# Nanobody mutations against a Gillisia Activator of Hsp90 ATPase-like protein

The target, an Activator of Hsp90 ATPase-like protein from Gillisia, or possibly one domain of it: MKVLKFSTEINATREKVWEVLWDEESYKKWIKPFSNGDLKTISDWKEGASITFMDSKGNGMQSKINKMSPPETMVFQHLKEIKNGEVQPSTPETKKWEGALESYNLTEKNAITSLLVKMDTSKEHEDFFNESFPKALKIVKDLAEEN

The starting nanobody: QVQLQESGGGLVQAGGSLRLSCAASERTDSIQTVGWFRQGPGKEREFAAAILSSRNFTYYADSVKGRFTISRDNDKNTVYLQMNSLKPDDTAVYYCAARVEKKPADPLDPSVYDYWGQGTQVTVSS

Backbone model:
Amino acid sequence: MKVLKFSTEINATREKVWEVLWDEESYKKWIKPFSNGDLKTISDWKEGASITFMDSKGNGMQSKINKMSPPETMVFQHLKEIKNGEVQPSTPETKKWEGALESYNLTEKNAITSLLVKMDTSKEHEDFFNESFPKALKIVKDLAEEN
Amino acid sequence: QVQLQESGGGLVQAGGSLRLSCAASERTDSIQTVGWFRQGPGKEREFAAAILSSRNFTYYADSVKGRFTISRDNDKNTVYLQMNSLKPDDTAVYYCAARVEKKPADPLDPSVYDYWGQGTQVTVSS
Repeated sequence: MKVLKFSTEINATREKVWEVLWDEESYKKWIKPFSNGDLKTISDWKEGASITFMDSKGNGMQSKINKMSPPETMVFQHLKEIKNGEVQPSTPETKKWEGALESYNLTEKNAITSLLVKMDTSKEHEDFFNESFPKALKIVKDLAEEN
Repeated sequence: QVQLQESGGGLVQAGGSLRLSCAASERTDSIQTVGWFRQGPGKEREFAAAILSSRNFTYYADSVKGRFTISRDNDKNTVYLQMNSLKPDDTAVYYCAARVEKKPADPLDPSVYDYWGQGTQVTVSS
């Protein structure tokens, strides 16, 4: 897997950017570039807890909140596929990406928040994320800079 | 309008514990963030802790991390501040504040809070 990196500079505090990223209403807005339909989450939203990302067809990903340190760091670790609402067993194919990390890091300097996203990505998905993440991060920026 | 009433303040010896309560009197489902601020003798009002309604994210000032715990009881429309291992420097009037606007905002910034309680005194003796 390759690590993709995406960044944006946001004229808002880390705490405000954190709320834009993970609050249910703003989350639904900025994730739109990644799905053909709404993607929802099921989690206790605590460090070490499971988190399920699932579309309306019951397809998605069973993951773990590997690190959560508001307002600074969120790390997801992607573990297993979900099909029709059911967590799937590991296969030789899924083992190629099992444990992939997706991280969001916020630092604040000179009244500006730098958001850095890192994503372990297979070659077949690089073009999708290279197109989708810049669009998503622009939405995050616009929401966070609204009064 | 939301009215906020703090309770649970008092005199406690250093090393002791208190639990503050913040009860909202009029509107329970519209409160986006509840924050606790405090003002000690001769000091400016400072942020202590906050809890957001969505995801129950919590924030703490560095001076209280590990000693204070903020929590919410949605059935009672009450937010609690459990204060453990109290120090004389924790002596202050503690204010509860509520933000009702649903737009994202910085919970450490007192200016984003729409409603404020009258405060409850906490005194920590050595």

The site centred on a helical stretch of the target carrying the acidic residues E15, E19, D23 and E24. Nearby lay a hydrophobic patch formed by W18, W22, W45, M68, P70 and P71. The starting nanobody met this surface with CDR2 and CDR3. Residues are numbered sequentially along each chain, without an antibody numbering scheme. All structures and binding effects described here were computed, and none was measured.

## The helical face and neighbouring T13

The first candidate combined S54L in CDR2 with R99Y and D106N in CDR3, and predicted affinity fell sharply. In the starting nanobody, S54 had hydrogen-bonded to target D23, R99 had formed a salt bridge with E19, and D106 had hydrogen-bonded to T13. The mutant could not be placed reliably on the target. Disturbing these polar contacts may have been costly, but no single mutation could be blamed.

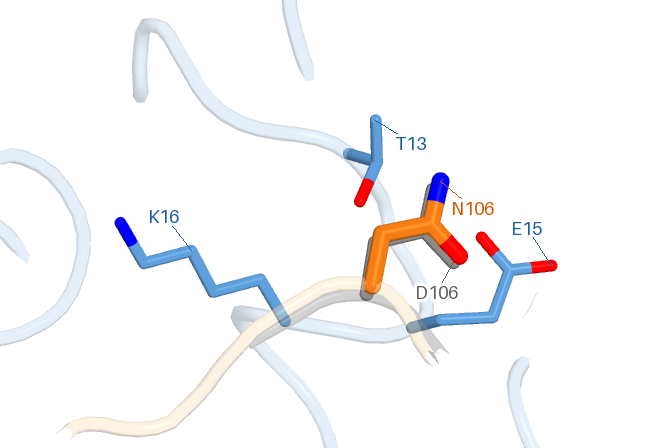
D106N, overlaid on the earlier design's pose near target T13, E15 and K16, with the old side chain in gray, the new one in orange and target residues in blue. Throughout, dashed lines are the polar contacts of just the one model drawn; a bond that most other predictions lack is treated as absent in the text.

L52R, in CDR2, was predicted to boost binding. Leucine had simply rested against target E19, whereas arginine lay against both E19 and D23 and formed salt bridges with them. A long, positive side chain probably suited these carboxylates better than a hydrocarbon did. Neighbouring nanobody residues adjusted: R99 gave up its salt bridge, S54 lost its hydrogen bond, and Y59 left target P70 to touch W18 and hydrogen-bond to E19. This became the best design so far.

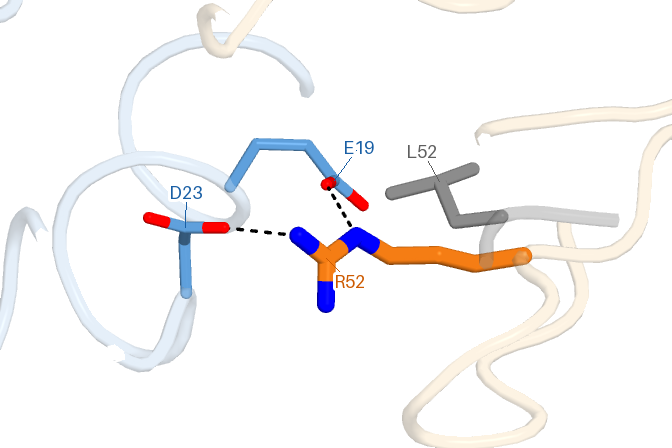
L52R with target E19 and D23.

With D106V added to that design, computed binding went down steeply, and no dependable binding mode emerged. The aspartate might have looked dispensable because it sat near the like charge of target E15. It had also hydrogen-bonded to T13, however, which a valine side chain cannot do. That polar contact may have outweighed the repulsion.

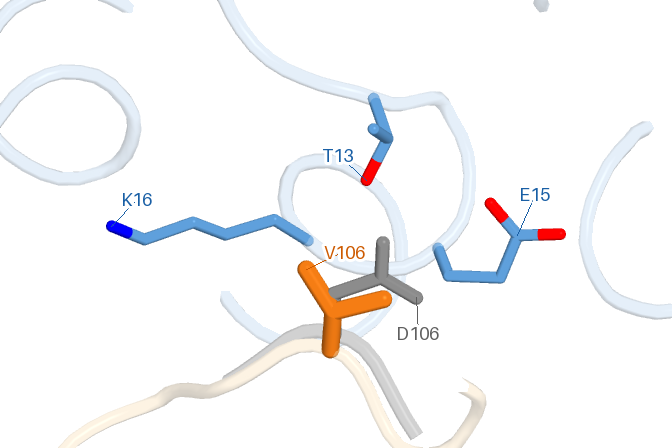
D106V beside target T13, E15 and K16.

## The flanks of the helix, from W45 to E15

The combination of R55L, D106Y and L108I had a strongly negative predicted effect. Nanobody R55 had hydrogen-bonded to the backbone of target W22 while lying against E24 and W45, and L108 had touched E15. The mutant's position on the target was uncertain. Replacing D106 again could have been enough to explain the result, so this candidate said little about the other mutations.

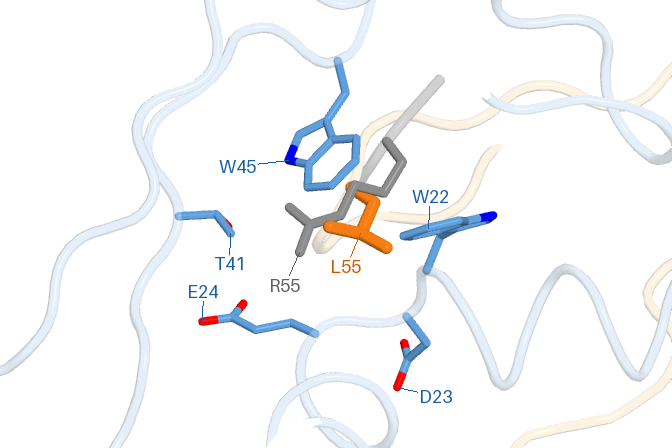
R55L among target W22, D23, E24 and W45.

Y59K, in CDR2, was expected to hurt binding badly. The tyrosine had fitted against target E15, W18 and P71 and offered its hydroxyl to E19. The lysine variant gave no trustworthy complex. Although a positive charge seemed a natural match for the glutamates, a flexible chain probably could not replace a broad ring next to tryptophan and proline.

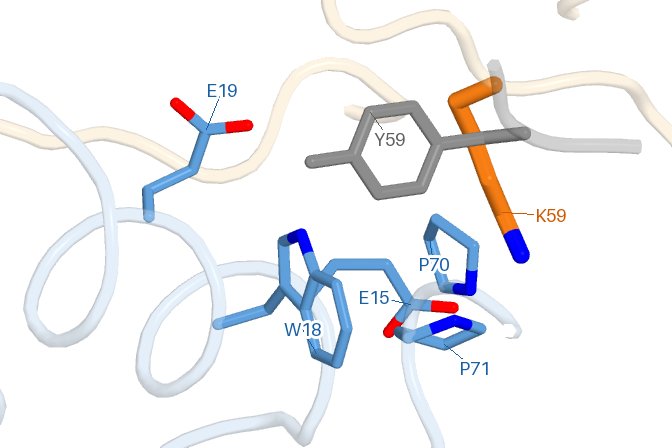
Y59K with target E15, W18, E19 and P71.

Predicted affinity also dropped far with P107E in CDR3. Proline had sat against target E15, while the new glutamate lay against E19, bringing negative charges together. Nanobody Y59 also lost its hydrogen bond to E19 and its contact with P71, though A105 gained a backbone hydrogen bond to E19. Repulsion was a likely cause, perhaps compounded by the loss of proline's rigidity.

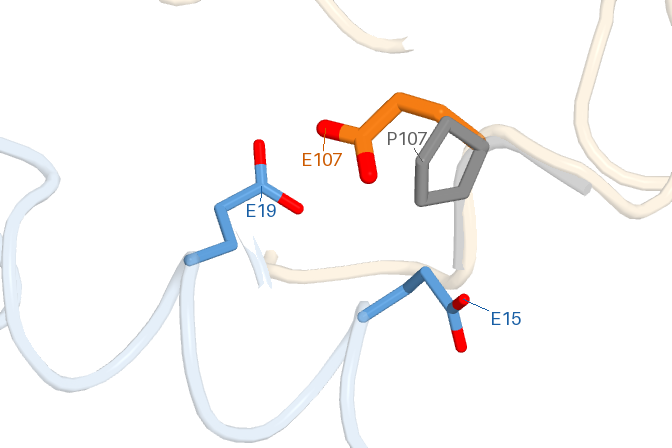
P107E next to target E15 and E19.

R55N was predicted to diminish binding greatly. Asparagine still touched target W45, but it lost arginine's contact with E24 and the hydrogen bond to the W22 backbone. The shorter, neutral side chain apparently could not span this part of the site. L52R remained the only mutation carried forward.

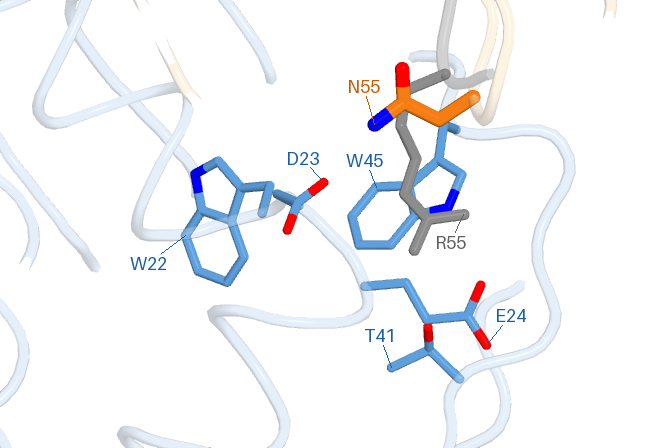
R55N near target W22, E24 and W45.

## The surface around D23 and the target's C-terminus

When Q32K, L108S and D114N were introduced together, computed binding went up. In CDR1, Q32 had only grazed target E19, whereas lysine formed a salt bridge with D23. In CDR3, S108 gave up leucine's contact with E15, and position 114 made no lasting contact before or after. Nanobody N56 also gained a hydrogen bond to the backbone of target D44.

The new salt bridge was a plausible contributor, as was a more positive nanobody facing an acidic site, but the mutations were not tested separately. All three entered the best design so far.

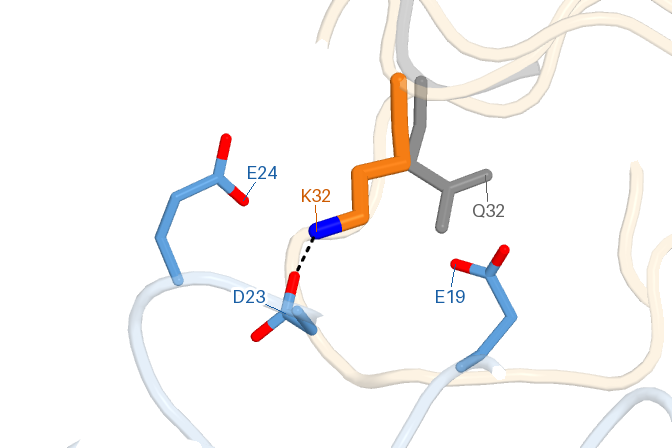
Q32K with target E19, D23 and E24.

A candidate carrying Y59R, K103Y and A105P showed a large fall in predicted affinity. Besides removing the Y59 ring, it replaced K103, which had formed a salt bridge with target E146 and a hydrogen bond to the N147 backbone. A105 had only brushed K16 and E19. No convincing complex was obtained. The result echoed Y59K, although the CDR3 mutations could also have contributed.

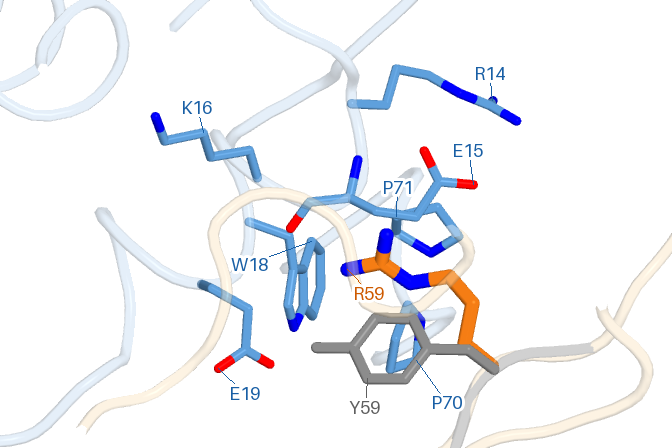
Y59R, overlaid on the earlier design's pose, near target E15, W18, E19 and P71.

For R55I, the predicted effect was strongly negative. Like asparagine, isoleucine kept the contact with target W45 and lost the one with E24. Nanobody F57 also slipped off P70, and K103 lost its salt bridge. R55 had no longer shown its W22 hydrogen bond in the best design so far, so that bond could not explain both results. The polar and hydrophobic replacements together pointed to arginine's reach and charge beside E24.

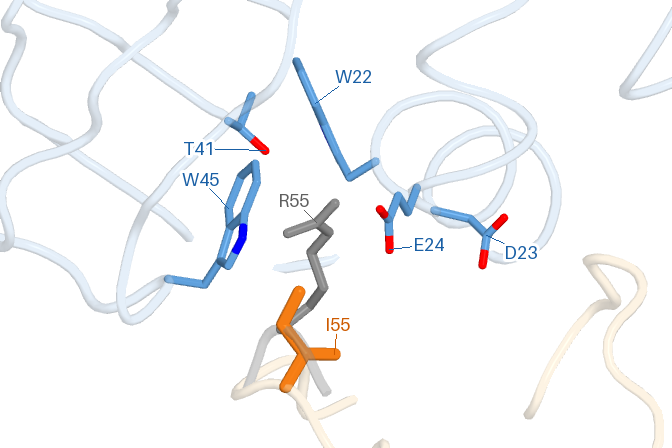
R55I beside target W22, E24 and W45.

T28I, K32R and K103E together left computed binding essentially unchanged, and they were not kept. Position 28 in CDR1 made no persistent contact with either side chain. R32 preserved the salt bridge with target D23 and added one with E19, while E103 lost the links to E146 and N147. A gain may have cancelled a loss, or neither may have mattered much. Either way, K103 was replaceable in this combination.

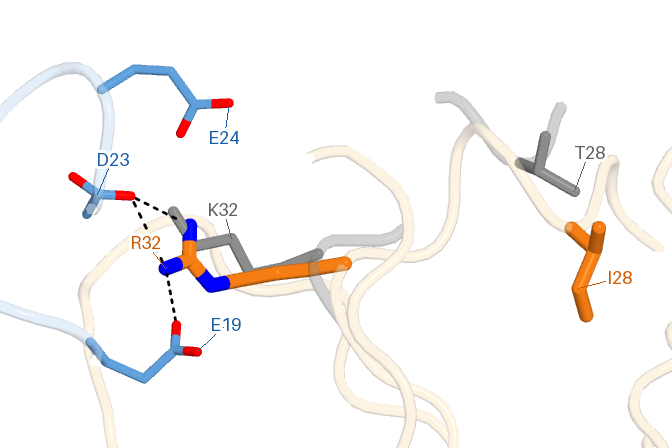
K32R and T28I, with target E19, D23 and E24.

R52Y was expected to hurt binding. By then, R52 had been forming salt bridges with target E19, D23 and E24. Tyrosine only lay against E19 and hydrogen-bonded to it. Nanobody K32 and R99 picked up salt bridges with E19, but Y59 lost its hydrogen bond there, and K103 and P104 lost contacts too. The comparison suggested that a neutral hydrogen-bond donor was an incomplete substitute for a positive charge amid this acidic cluster.

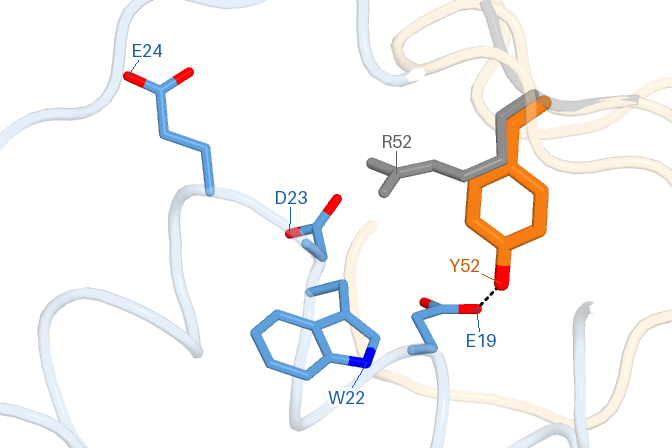
R52Y with target E19, D23 and E24.

## The hydrophobic patch and the rim around E19

Predicted affinity fell heavily with R52V, R55T and F57W, all in CDR2. This candidate removed both arginines from the acidic surface and enlarged F57, which had nestled among target W18, W22, W45, M68 and P70. Its placement on the target could not be resolved. Since each arginine had already proved sensitive to replacement, the result did not reveal whether the patch could accept tryptophan.

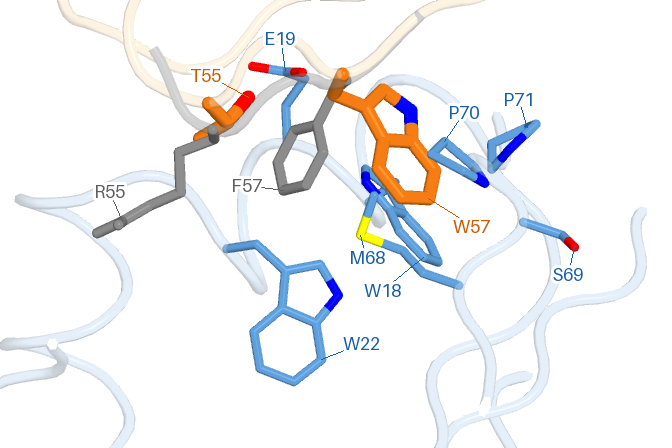
F57W and R55T, overlaid on the earlier design's pose, with target W18, W22, M68 and P70.

P104I, in CDR3, made little difference to predicted affinity and was set aside. Proline had touched target E19, V20 and D23, and isoleucine exchanged V20 for K16. Nanobody P107 gained contact with E19, while K103 lost its salt bridge. The position seemed able to hold either nonpolar side chain.

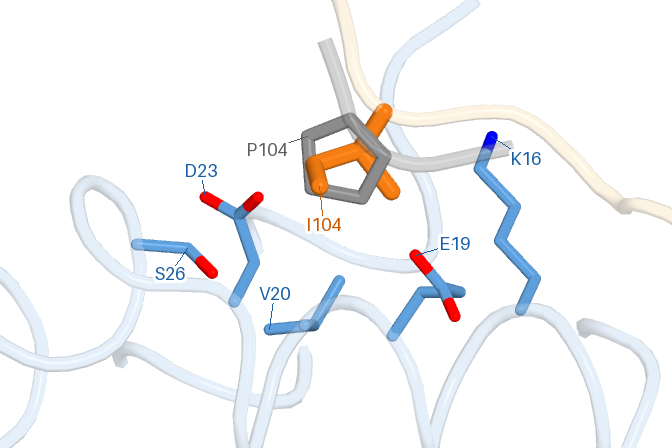
P104I among target K16, E19, V20 and D23.

With T33Y in CDR1, predicted affinity rose. Threonine had made no sustained contact, but the longer tyrosine reached target E19, lying against it and forming a hydrogen bond. Nanobody P107 also came into contact with E19. The ring and hydroxyl probably helped by adding an interaction without displacing the existing ones. T33Y joined the best design so far.

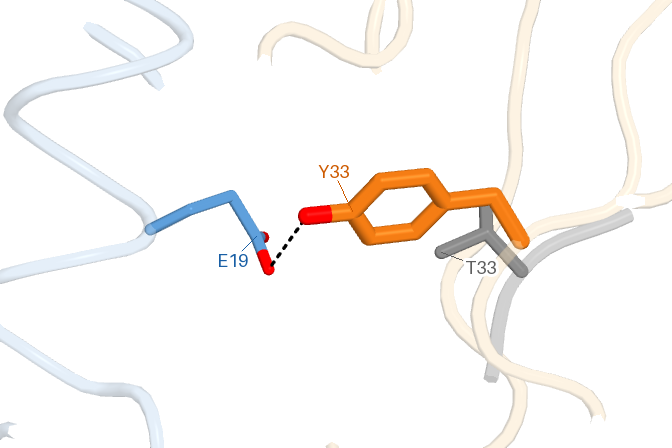
T33Y with target E19.

Y59L was predicted to diminish binding. Leucine preserved the contacts with target E15 and P71 but lost those with W18 and E19, including the hydrogen bond. Neighbouring nanobody F57 also lost contact with W18 and P70. Hydrophobic bulk thus appeared to do only part of tyrosine's job, and the ring may also have helped seat F57.

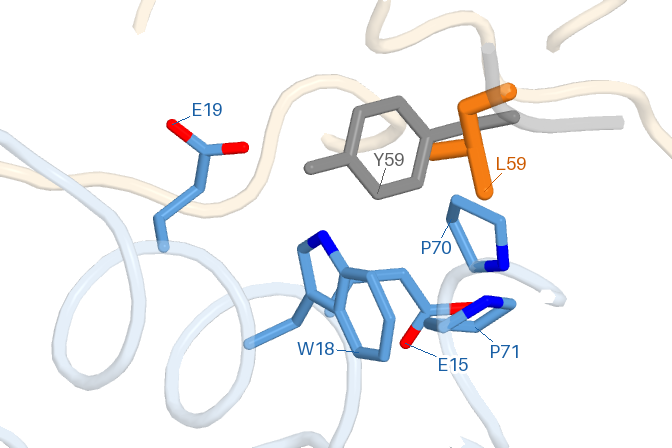
Y59L near target E15, W18, E19 and P71.

Computed binding went down with D106G. Glycine removed the like charge near target E15, but it gave up the T13 hydrogen bond and only skimmed E15 and K16. Nanobody S108 formed new hydrogen bonds to E15, while K103 lost its salt bridge and P107 left E19. As with valine, losing the T13 contact offered a likely explanation, and glycine may also have loosened the loop.

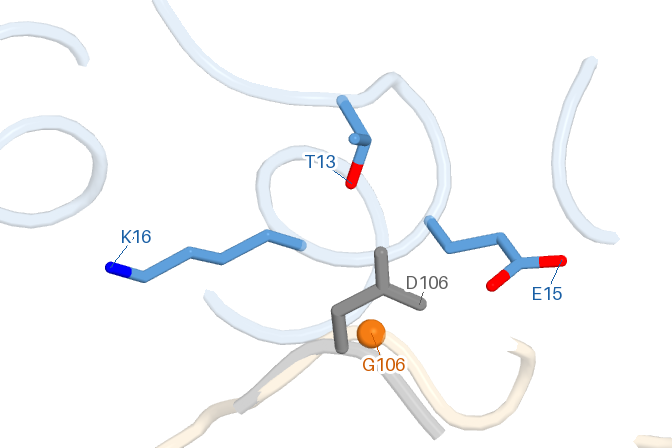
D106G beside target T13, E15 and K16.

## What the target wants from a binder

The best design overall carried Q32K, T33Y, L52R, L108S and D114N. Its predicted affinity was far above that of the starting nanobody, and its interface was modelled with confidence.

Its sequence: QVQLQESGGGLVQAGGSLRLSCAASERTDSIKYVGWFRQGPGKEREFAAAIRSSRNFTYYADSVKGRFTISRDNDKNTVYLQMNSLKPDDTAVYYCAARVEKKPADPSDPSVYNYWGQGTQVTVSS

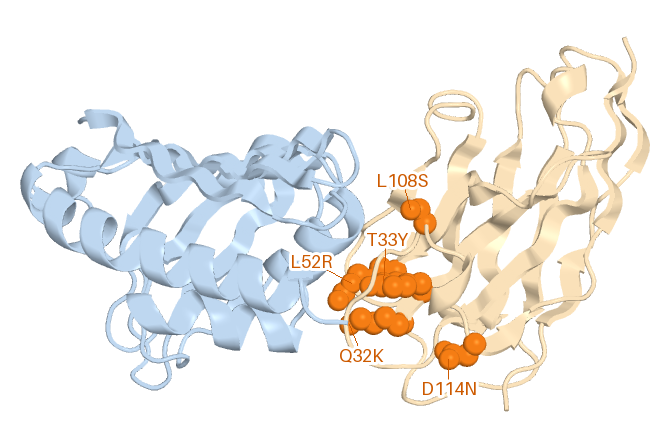
The whole final complex, with the target in pale blue, the nanobody in pale orange and side chains that differ from the start as orange spheres.

The predictions favored long, positive side chains facing target E19, D23 and E24. Arginine at nanobody positions 52 and 55 had the clearest support. Lysine or arginine at 32 also reached this cluster, though neither was tested alone. Tyrosines at 33 and 59 supplied both packing and hydrogen bonds to E19. F57 covered the hydrophobic patch, but its importance was inferred from contacts only. In CDR3, the predictions favored keeping D106 beside target T13 and P107 against the helix, while position 104 was more tolerant.

The changes to avoid, by these predictions, were neutral replacements for R52 or R55, lysine or leucine in place of Y59, a glutamate at 107, and trading away the T13 hydrogen bond at 106. Positive charge appeared useful where it reached the target's carboxylates without sacrificing a well-fitted ring.